User: The target is a DCD domain-containing protein from Bacillariophyta.

Target sequence: MDELLTDFRCPRPDEESWPVMPGPGFIFGCSSDTMDECLGRGLFGLPAHMKASASSIVPGSTIFLFNVTDRLLFGIFEARTPAIMNMEPTAFSKNPKATSSPFPVQIRIRVSLECPPLEDTDPILSDILRSRGSGRIGPLTFAQTEAIATMLASQCGALQYMTEYRRGAKDGIGVIAPPIALPPRSIPK

Starting binder: MYPVSERESRAARFLLDLLREKGRDGAREEFLEYAKSEGFSRSKAEEALEYLSEVYFSAVASA

A model of the two together, with the target as the first chain:
């Protein structure tokens, strides 16, 4: 059967207002030592000095996780909260009585699309990461977010993560809404 | 929810790769031929080409 009716993420003509987007995405970091904790808690963290960078994160923001040990970019996640200082003060600490996490700028996440990860040697990912002045961790433009999400989704073979595959039912890894199926939009600056 | 086909995701990645390798002008005809062979309408393929070209070149522009 003809599948020509399936849409790409193209901007609509000027006939209709676009929904407000949640904002540009963000890459959080982890190591092989902390990744299971990140996913098990549903919590990603940043060092305190990145608090201002994280101020753009709102519920619904697209989030990726870069494992610096394995050099793999994982996604696609969705922020469930804005950044909140020490939401879980003991997270990522060897001290069970910690009152401040070593990564205190924290968000709750859910899995939006469970994808095989991208290697940091992926040619397009490498170009995107080099174009940024802040290294691998930090905020992304909308275009960078869209490109990375597209690449991650393409690795799944678009298994139709029949999105109602309940994101909330799976701790850390859940049912995912593919970002490239969102309504077409102008690329915000 | 919204359907995302394997064909759509693969085509989108194919176009991003062409844009990287050949630039905007070099990617156009090869992508349109690929999209036709995959059963996408020319109208939708041209919309995707315009959109993903903006995405790609914006994404790799220096900060």
């Amino acid at each position: 059967m003809d599948e020509l009716l399936t849409d790409f993420r193209c901007p609509r003509p000027d006939e209709e207002s676009w929904p407000v987007m949640p904002g540009p995405g963000f890459i959080f970091g982890c190591s092989s030592d902390t990744m299971d904790e990140c996913l098990g808690r549903g919590l990603f963290g940043l060092p305190a000095h990145m608090k201002a960078s994280a101020s753009s994160i709102v519920p619904g923001s697209t989030i990726f996780l870069f494992n610096v040990t394995d050099r793999l970019l994982f996604g696609i996640f969705e922020a469930r909260t804005p950044a909140i200082m020490n939401m879980e003060p003991t997270a990522f600490s060897k001290n069970p009585k910690a009152t401040s996490s070593p990564f205190p700028v924290q968000i709750r996440i859910r899995v939006s699309l469970e994808c095989p990860p991208l290697e940091d040697t992926d040619p397009i990912l490498s170009d995107i990461l080099r174009s940024r002045g802040s290294g691998r961790i930090g905020p992304l433009t909308f275009a960078q977010t869209e490109a990375i999400a597209t690449m991650l989704a393409s690795q799944c073979g678009a298994l139709q993560y029949m999105t109602e595959y309940r994101r909330g039912a799976k701790d850390g890894i859940g049912v995912i809404a593919p970002p490239i199926a969102l309504p077409p939009r102008s690329i915000p600056k | 929810m919204y359907p995302v086909s394997e064909r759509e995701s693969r085509a989108a990645r194919f176009l991003l790769d062409l844009l990287r390798e050949k630039g905007r002008d070099g990617a156009r005809e090869e992508f349109l031929e690929y999209a036709k062979s995959e059963g996408f309408s020319r109208s939708k393929a041209e919309e995707a080409l315009e959109y993903l070209s903006e995405v790609y070149f914006s994404a790799v522009a220096s900060a």

Reply: All structures and effects on binding here are computed predictions, not measurements.

User: Does the binder edit Tyr51Arg hurt binding?

Reply: No, it is predicted to be essentially neutral, so the starting binder remains the parent sequence. Tyr51, in the binder's third helix, hydrogen-bonds to target Glu146 and packs against it and Ile187. Arginine forms a salt bridge with Glu146 instead, which may offset the lost packing.

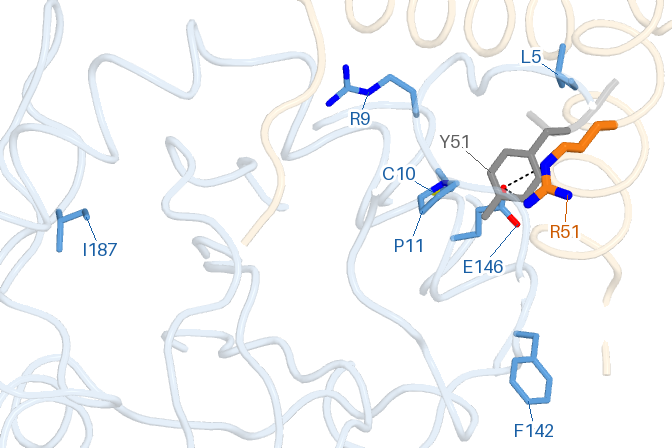
Tyr51Arg near target Glu146 and Ile187, with the old side chain gray, the new one orange and target residues blue. Dashes in these pictures mark polar contacts in a single prediction; the text counts only contacts that most of the models share.

User: Does Phe40Tyr leave the target bound more firmly?

Reply: No, just as firmly in the prediction, and the parent sequence stays. Neither ring makes a lasting target contact from this binder loop, though the binder moves somewhat.

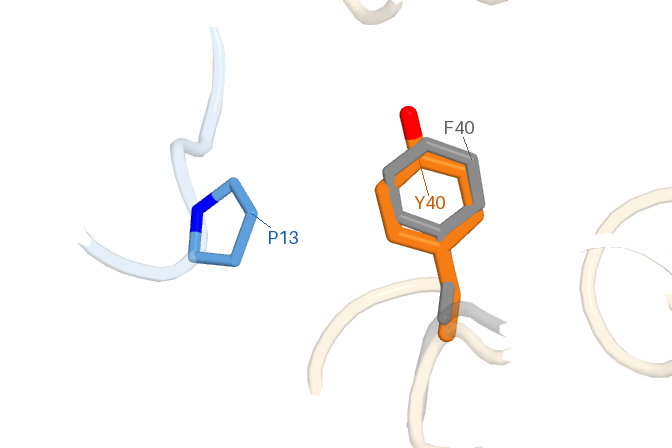
Phe40Tyr near target Pro13, with the old binder laid onto the new pose.

User: Does Tyr2Phe/Ser5Leu cost us anything?

Reply: Yes, predicted binding falls, so the pair is dropped. In the binder's opening loop, Tyr2 rests on target Pro178 and Ala181, while phenylalanine finds no stable partner. Ser5 grazes target Ala158, whereas leucine lies against Gly157. The binder docks differently, and neither edit can be singled out.

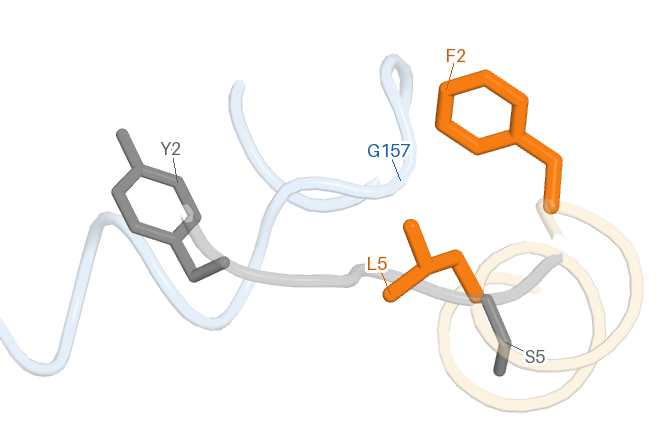
Tyr2Phe/Ser5Leu near target Gly157, with the old binder laid onto the new pose.

User: Does Glu8Asn/Ser58Glu weaken or strengthen the grip?

Reply: It weakens the predicted grip and is not kept. Binder position 8, in the first helix, goes from no steady contact to brushing target Phe8, and position 58, in the third, leans more fully on target Ala143. However, binder Ala59 loses its backbone hydrogen bonds to target Ser131 and Gln144, which may outweigh those additions.

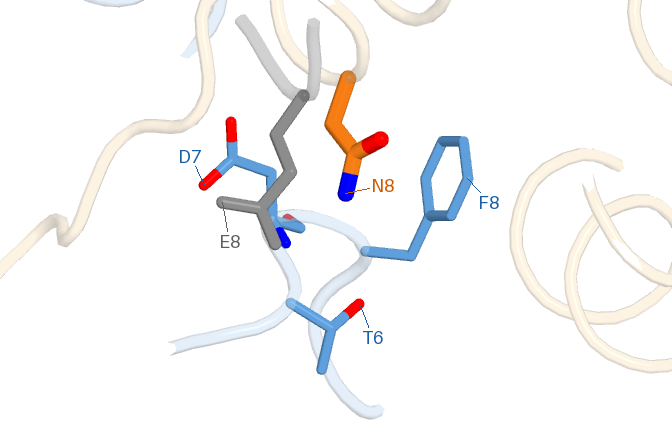
Glu8Asn near target Thr6, Asp7 and Phe8.

User: Would Arg13Ala/Arg20Tyr hurt binding?

Reply: Yes, predicted binding suffers badly, and both arginines stay. On the binder's first helix, Arg13 forms a salt bridge with target Asp122 and packs against Met151 and Ser154. Arg20 pairs with target Asp127 and rests on Pro123 and Ile124. The variant has no reliable placement, plausibly because neither replacement can complement an aspartate's charge.

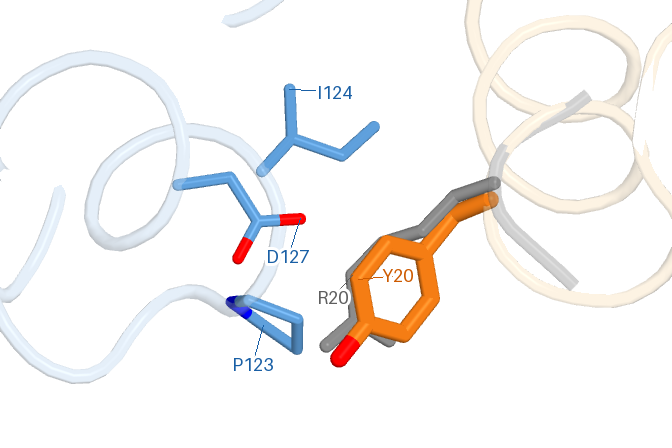
Arg20Tyr near target Pro123, Ile124 and Asp127, with the variant laid onto the earlier pose.

User: Is the target held more firmly with Ser9Arg/Tyr51Asn?

Reply: No, far less firmly by prediction, so the parent sequence stands. Binder Ser9 sits against target Ser154, where arginine may be too bulky, and asparagine may fall short of target Glu146, which both tyrosine and arginine reach. The variant's placement is too uncertain to check either idea.

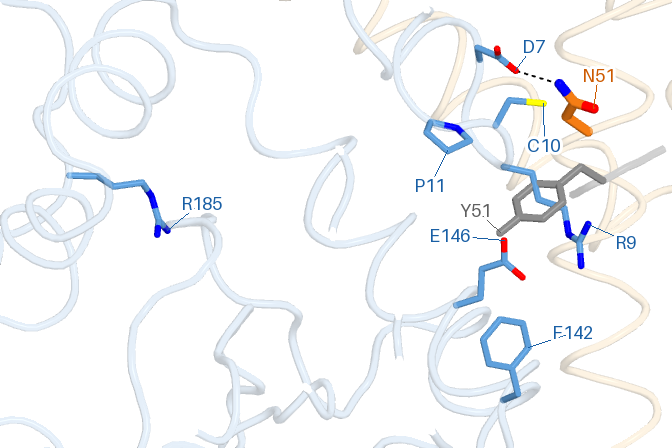
Tyr51Asn near target Phe142, Glu146 and Arg185.

User: Is there a cost to Arg13Ile alone?

Reply: Yes, a large predicted loss, and it is discarded. Isoleucine touches target Ser154 and Arg185 but gives up the Asp122 salt bridge and the Met151 contact. Binder Glu6 and Leu16 also lose their contacts as the pose shifts. This suggests that Arg13's charge and reach anchor the first helix.

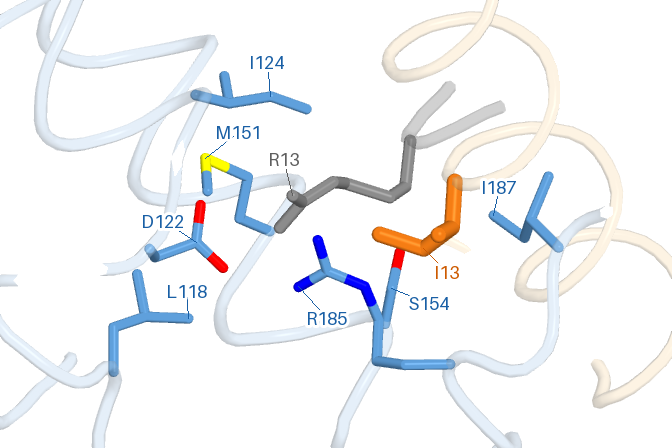
Arg13Ile near target Asp122, Met151, Ser154 and Arg185.

User: Which way does Arg20Ser/Lys44Tyr move the grip?

Reply: It sharply weakens the modelled grip, so neither edit is kept. Serine loses the bridge to target Asp127 and only skims Ile124. In the binder's third helix, Lys44 has no steady partner, while tyrosine reaches target Asp7 and Phe8. The binder's tail gains contacts too, but its Ala59 loses the hydrogen bond to target Ser131. Losing Arg20 is a likely cause, though it is not isolated.

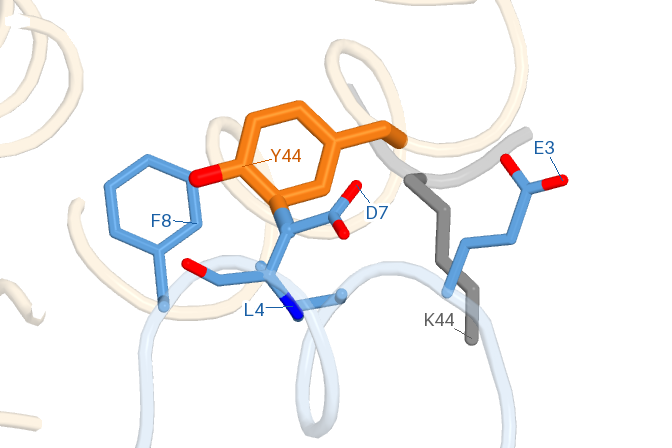
Lys44Tyr near target Asp7 and Phe8.

User: Does Ser9Ala/Leu52Met harm binding?

Reply: No, it is predicted to help, and this variant becomes the parent sequence. Alanine keeps serine's contact with target Ser154 and adds Ala153. In the binder's third helix, methionine reaches target Thr150, where leucine makes no lasting contact. A small helix-favoring residue and a longer, flexible one plausibly fit more snugly, but their shares of the gain are unknown.

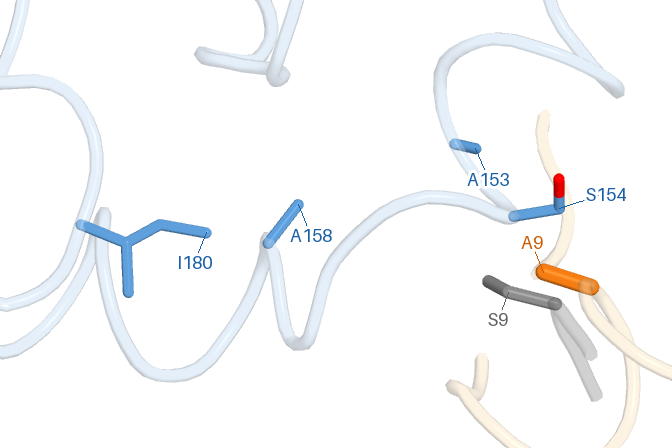
Ser9Ala near target Ala153 and Ser154.

User: Does Tyr2Lys hold the target more firmly than this parent sequence does?

Reply: No, the predicted hold is about the same, so tyrosine stays. In this parent's pose, binder Tyr2 hydrogen-bonds to target Thr62 and lies against Ala149. Lysine keeps neither contact, suggesting they contribute little.

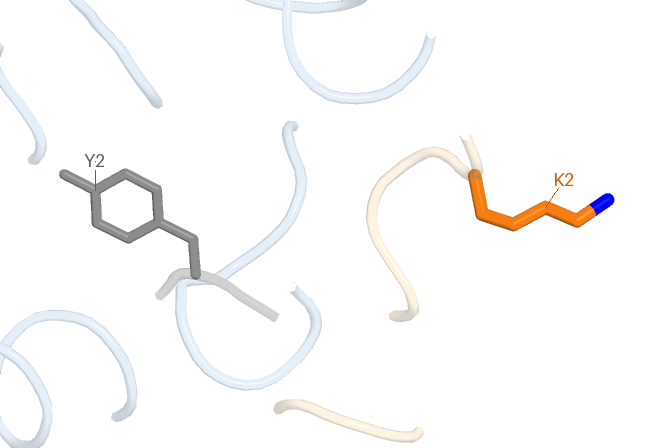
Tyr2Lys, with the old binder laid onto the new pose and no target residue close enough to draw.

User: Do we lose anything with Ala11Leu/Val55Glu?

Reply: Yes, predicted binding drops steeply, and the pair is set aside. Binder Ala11, in the first helix, has no steady target contact, while Val55, in the third, nestles against target Glu146 and Ala147. Glutamate there could be repelled by Glu146, but the variant has no dependable pose, and the leucine may also contribute.

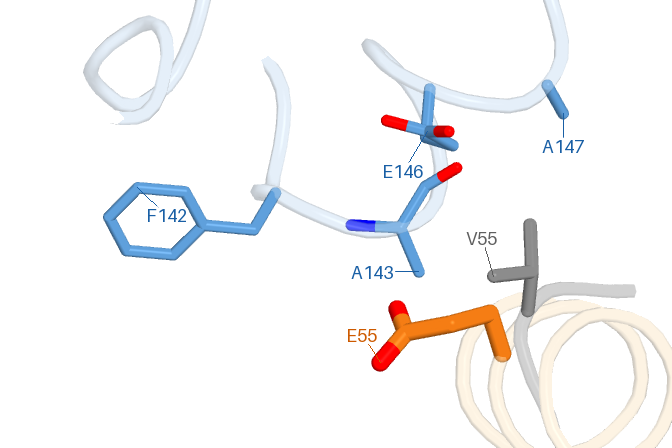
Val55Glu near target Glu146 and Ala147, with the variant laid onto the earlier pose.

User: Does Phe31Leu loosen or tighten the grip?

Reply: It loosens the predicted grip, so phenylalanine stays. Neither residue makes lasting target contact from the binder's second helix, so contacts do not explain the loss. The ring may support the binder's own fold.

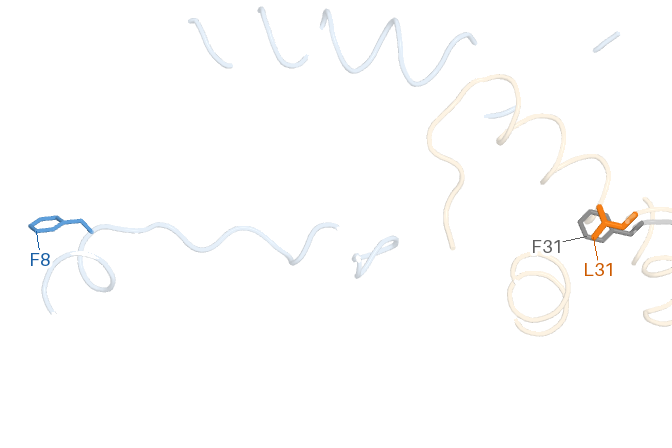
Phe31Leu near target Phe8.

User: Does Glu47Ala hurt binding?

Reply: No, it is computed to be essentially neutral, and the parent sequence is unchanged. This position in the binder's third helix has no regular target partner with either side chain.

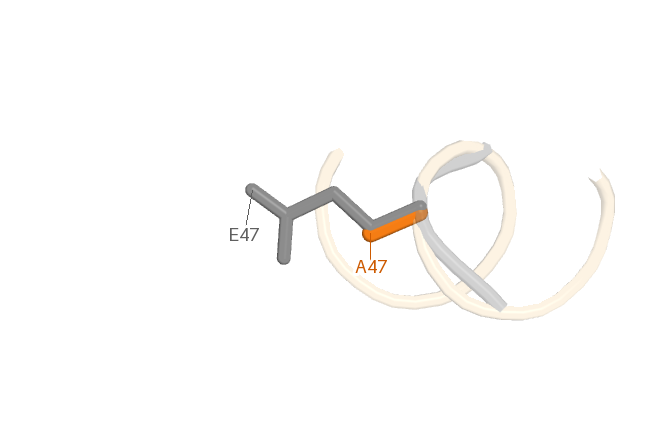
Glu47Ala, with the old binder laid onto the new pose and no target residue close enough to draw.

User: Is the target bound more firmly with Leu16Phe?

Reply: Yes, more firmly in the prediction, making this the new parent sequence. On the binder's first helix, leucine touches only target Thr150, whereas phenylalanine also reaches Ile124, Ala147 and Met151. The broader ring seems to fill a largely nonpolar hollow between target helices. As the pose adjusts, binder Tyr56 gains contact with target Ile124, and binder Tyr2 with target Glu146.

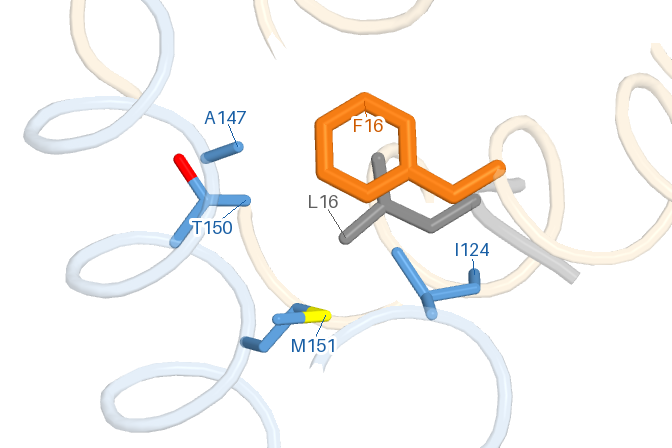
Leu16Phe near target Ile124, Ala147, Thr150 and Met151.

User: Does Pro3Val/Ala9Asp cost any binding?

Reply: Yes, a great deal is predicted to be lost, so it is not carried forward. In the binder's opening loop, valine loses proline's contact with target Thr150. Aspartate leaves target Ala153 and Ser154 for Gly157, and binder Tyr2 and Arg13 also lose contacts despite some gains elsewhere. A charge may suit the close fit at position 9 poorly, though the valine could share the blame.

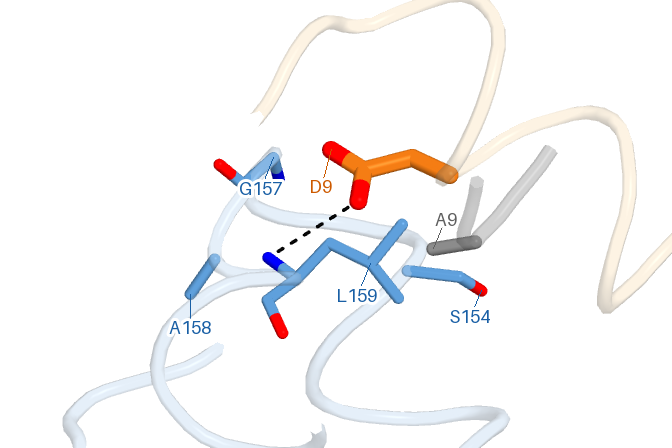
Ala9Asp near target Ser154, Gly157 and Ala158, with the old binder laid onto the new pose.

User: Does Pro3Leu weaken or strengthen the grip?

Reply: Neither, the predicted grip is essentially unchanged, and proline stays. Leucine preserves the contact with target Thr150, although binder Tyr2 slips off target Ala149. Proline itself therefore seems unnecessary here.

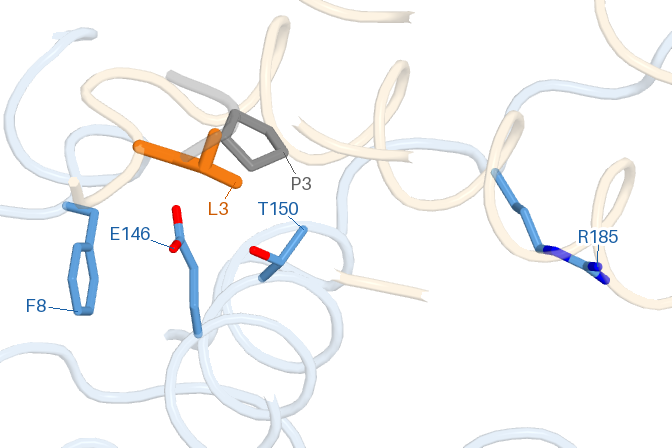
Pro3Leu near target Glu146, Thr150 and Arg185.

User: Which design is best overall, and what does this target want from a binder?

Reply: The best carries Ser9Ala/Leu16Phe/Leu52Met. It is predicted to bind far better than the starting binder, with a confidently modelled interface.

Final binder: MYPVSEREARAARFLFDLLREKGRDGAREEFLEYAKSEGFSRSKAEEALEYMSEVYFSAVASA

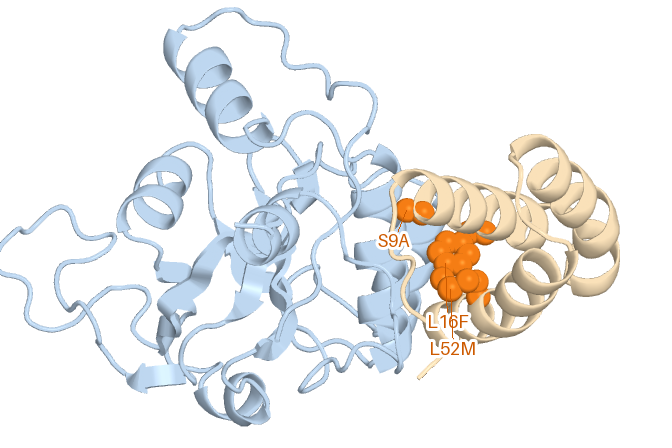
The final complex, with the target pale blue, the binder pale orange and side chains that differ from the start shown as orange spheres.

The predictions favor a binder whose first and third helices combine charge pairing with close nonpolar packing. They favor arginines at binder positions 13 and 20, facing target Asp122 and Asp127, with the clearest evidence for Arg13. Between them, phenylalanine at 16 covers target Ile124, Ala147, Thr150 and Met151. Alanine at binder position 9 and methionine at 52 are favored as a pair, against target Ala153, Ser154 and Thr150.

On the binder's third helix, position 51 accepts tyrosine or arginine as a partner for target Glu146. Binder Val55 supplies compact packing beside it, and binder Ala59 makes backbone hydrogen bonds to target Ser131 and Gln144.

The predictions argue against replacing Arg13 with a shorter, uncharged side chain or shrinking binder Phe31 to leucine. Judging only from paired edits, they also disfavor removing binder Arg20, putting a charge at position 9, asparagine at 51 or an acid at 55.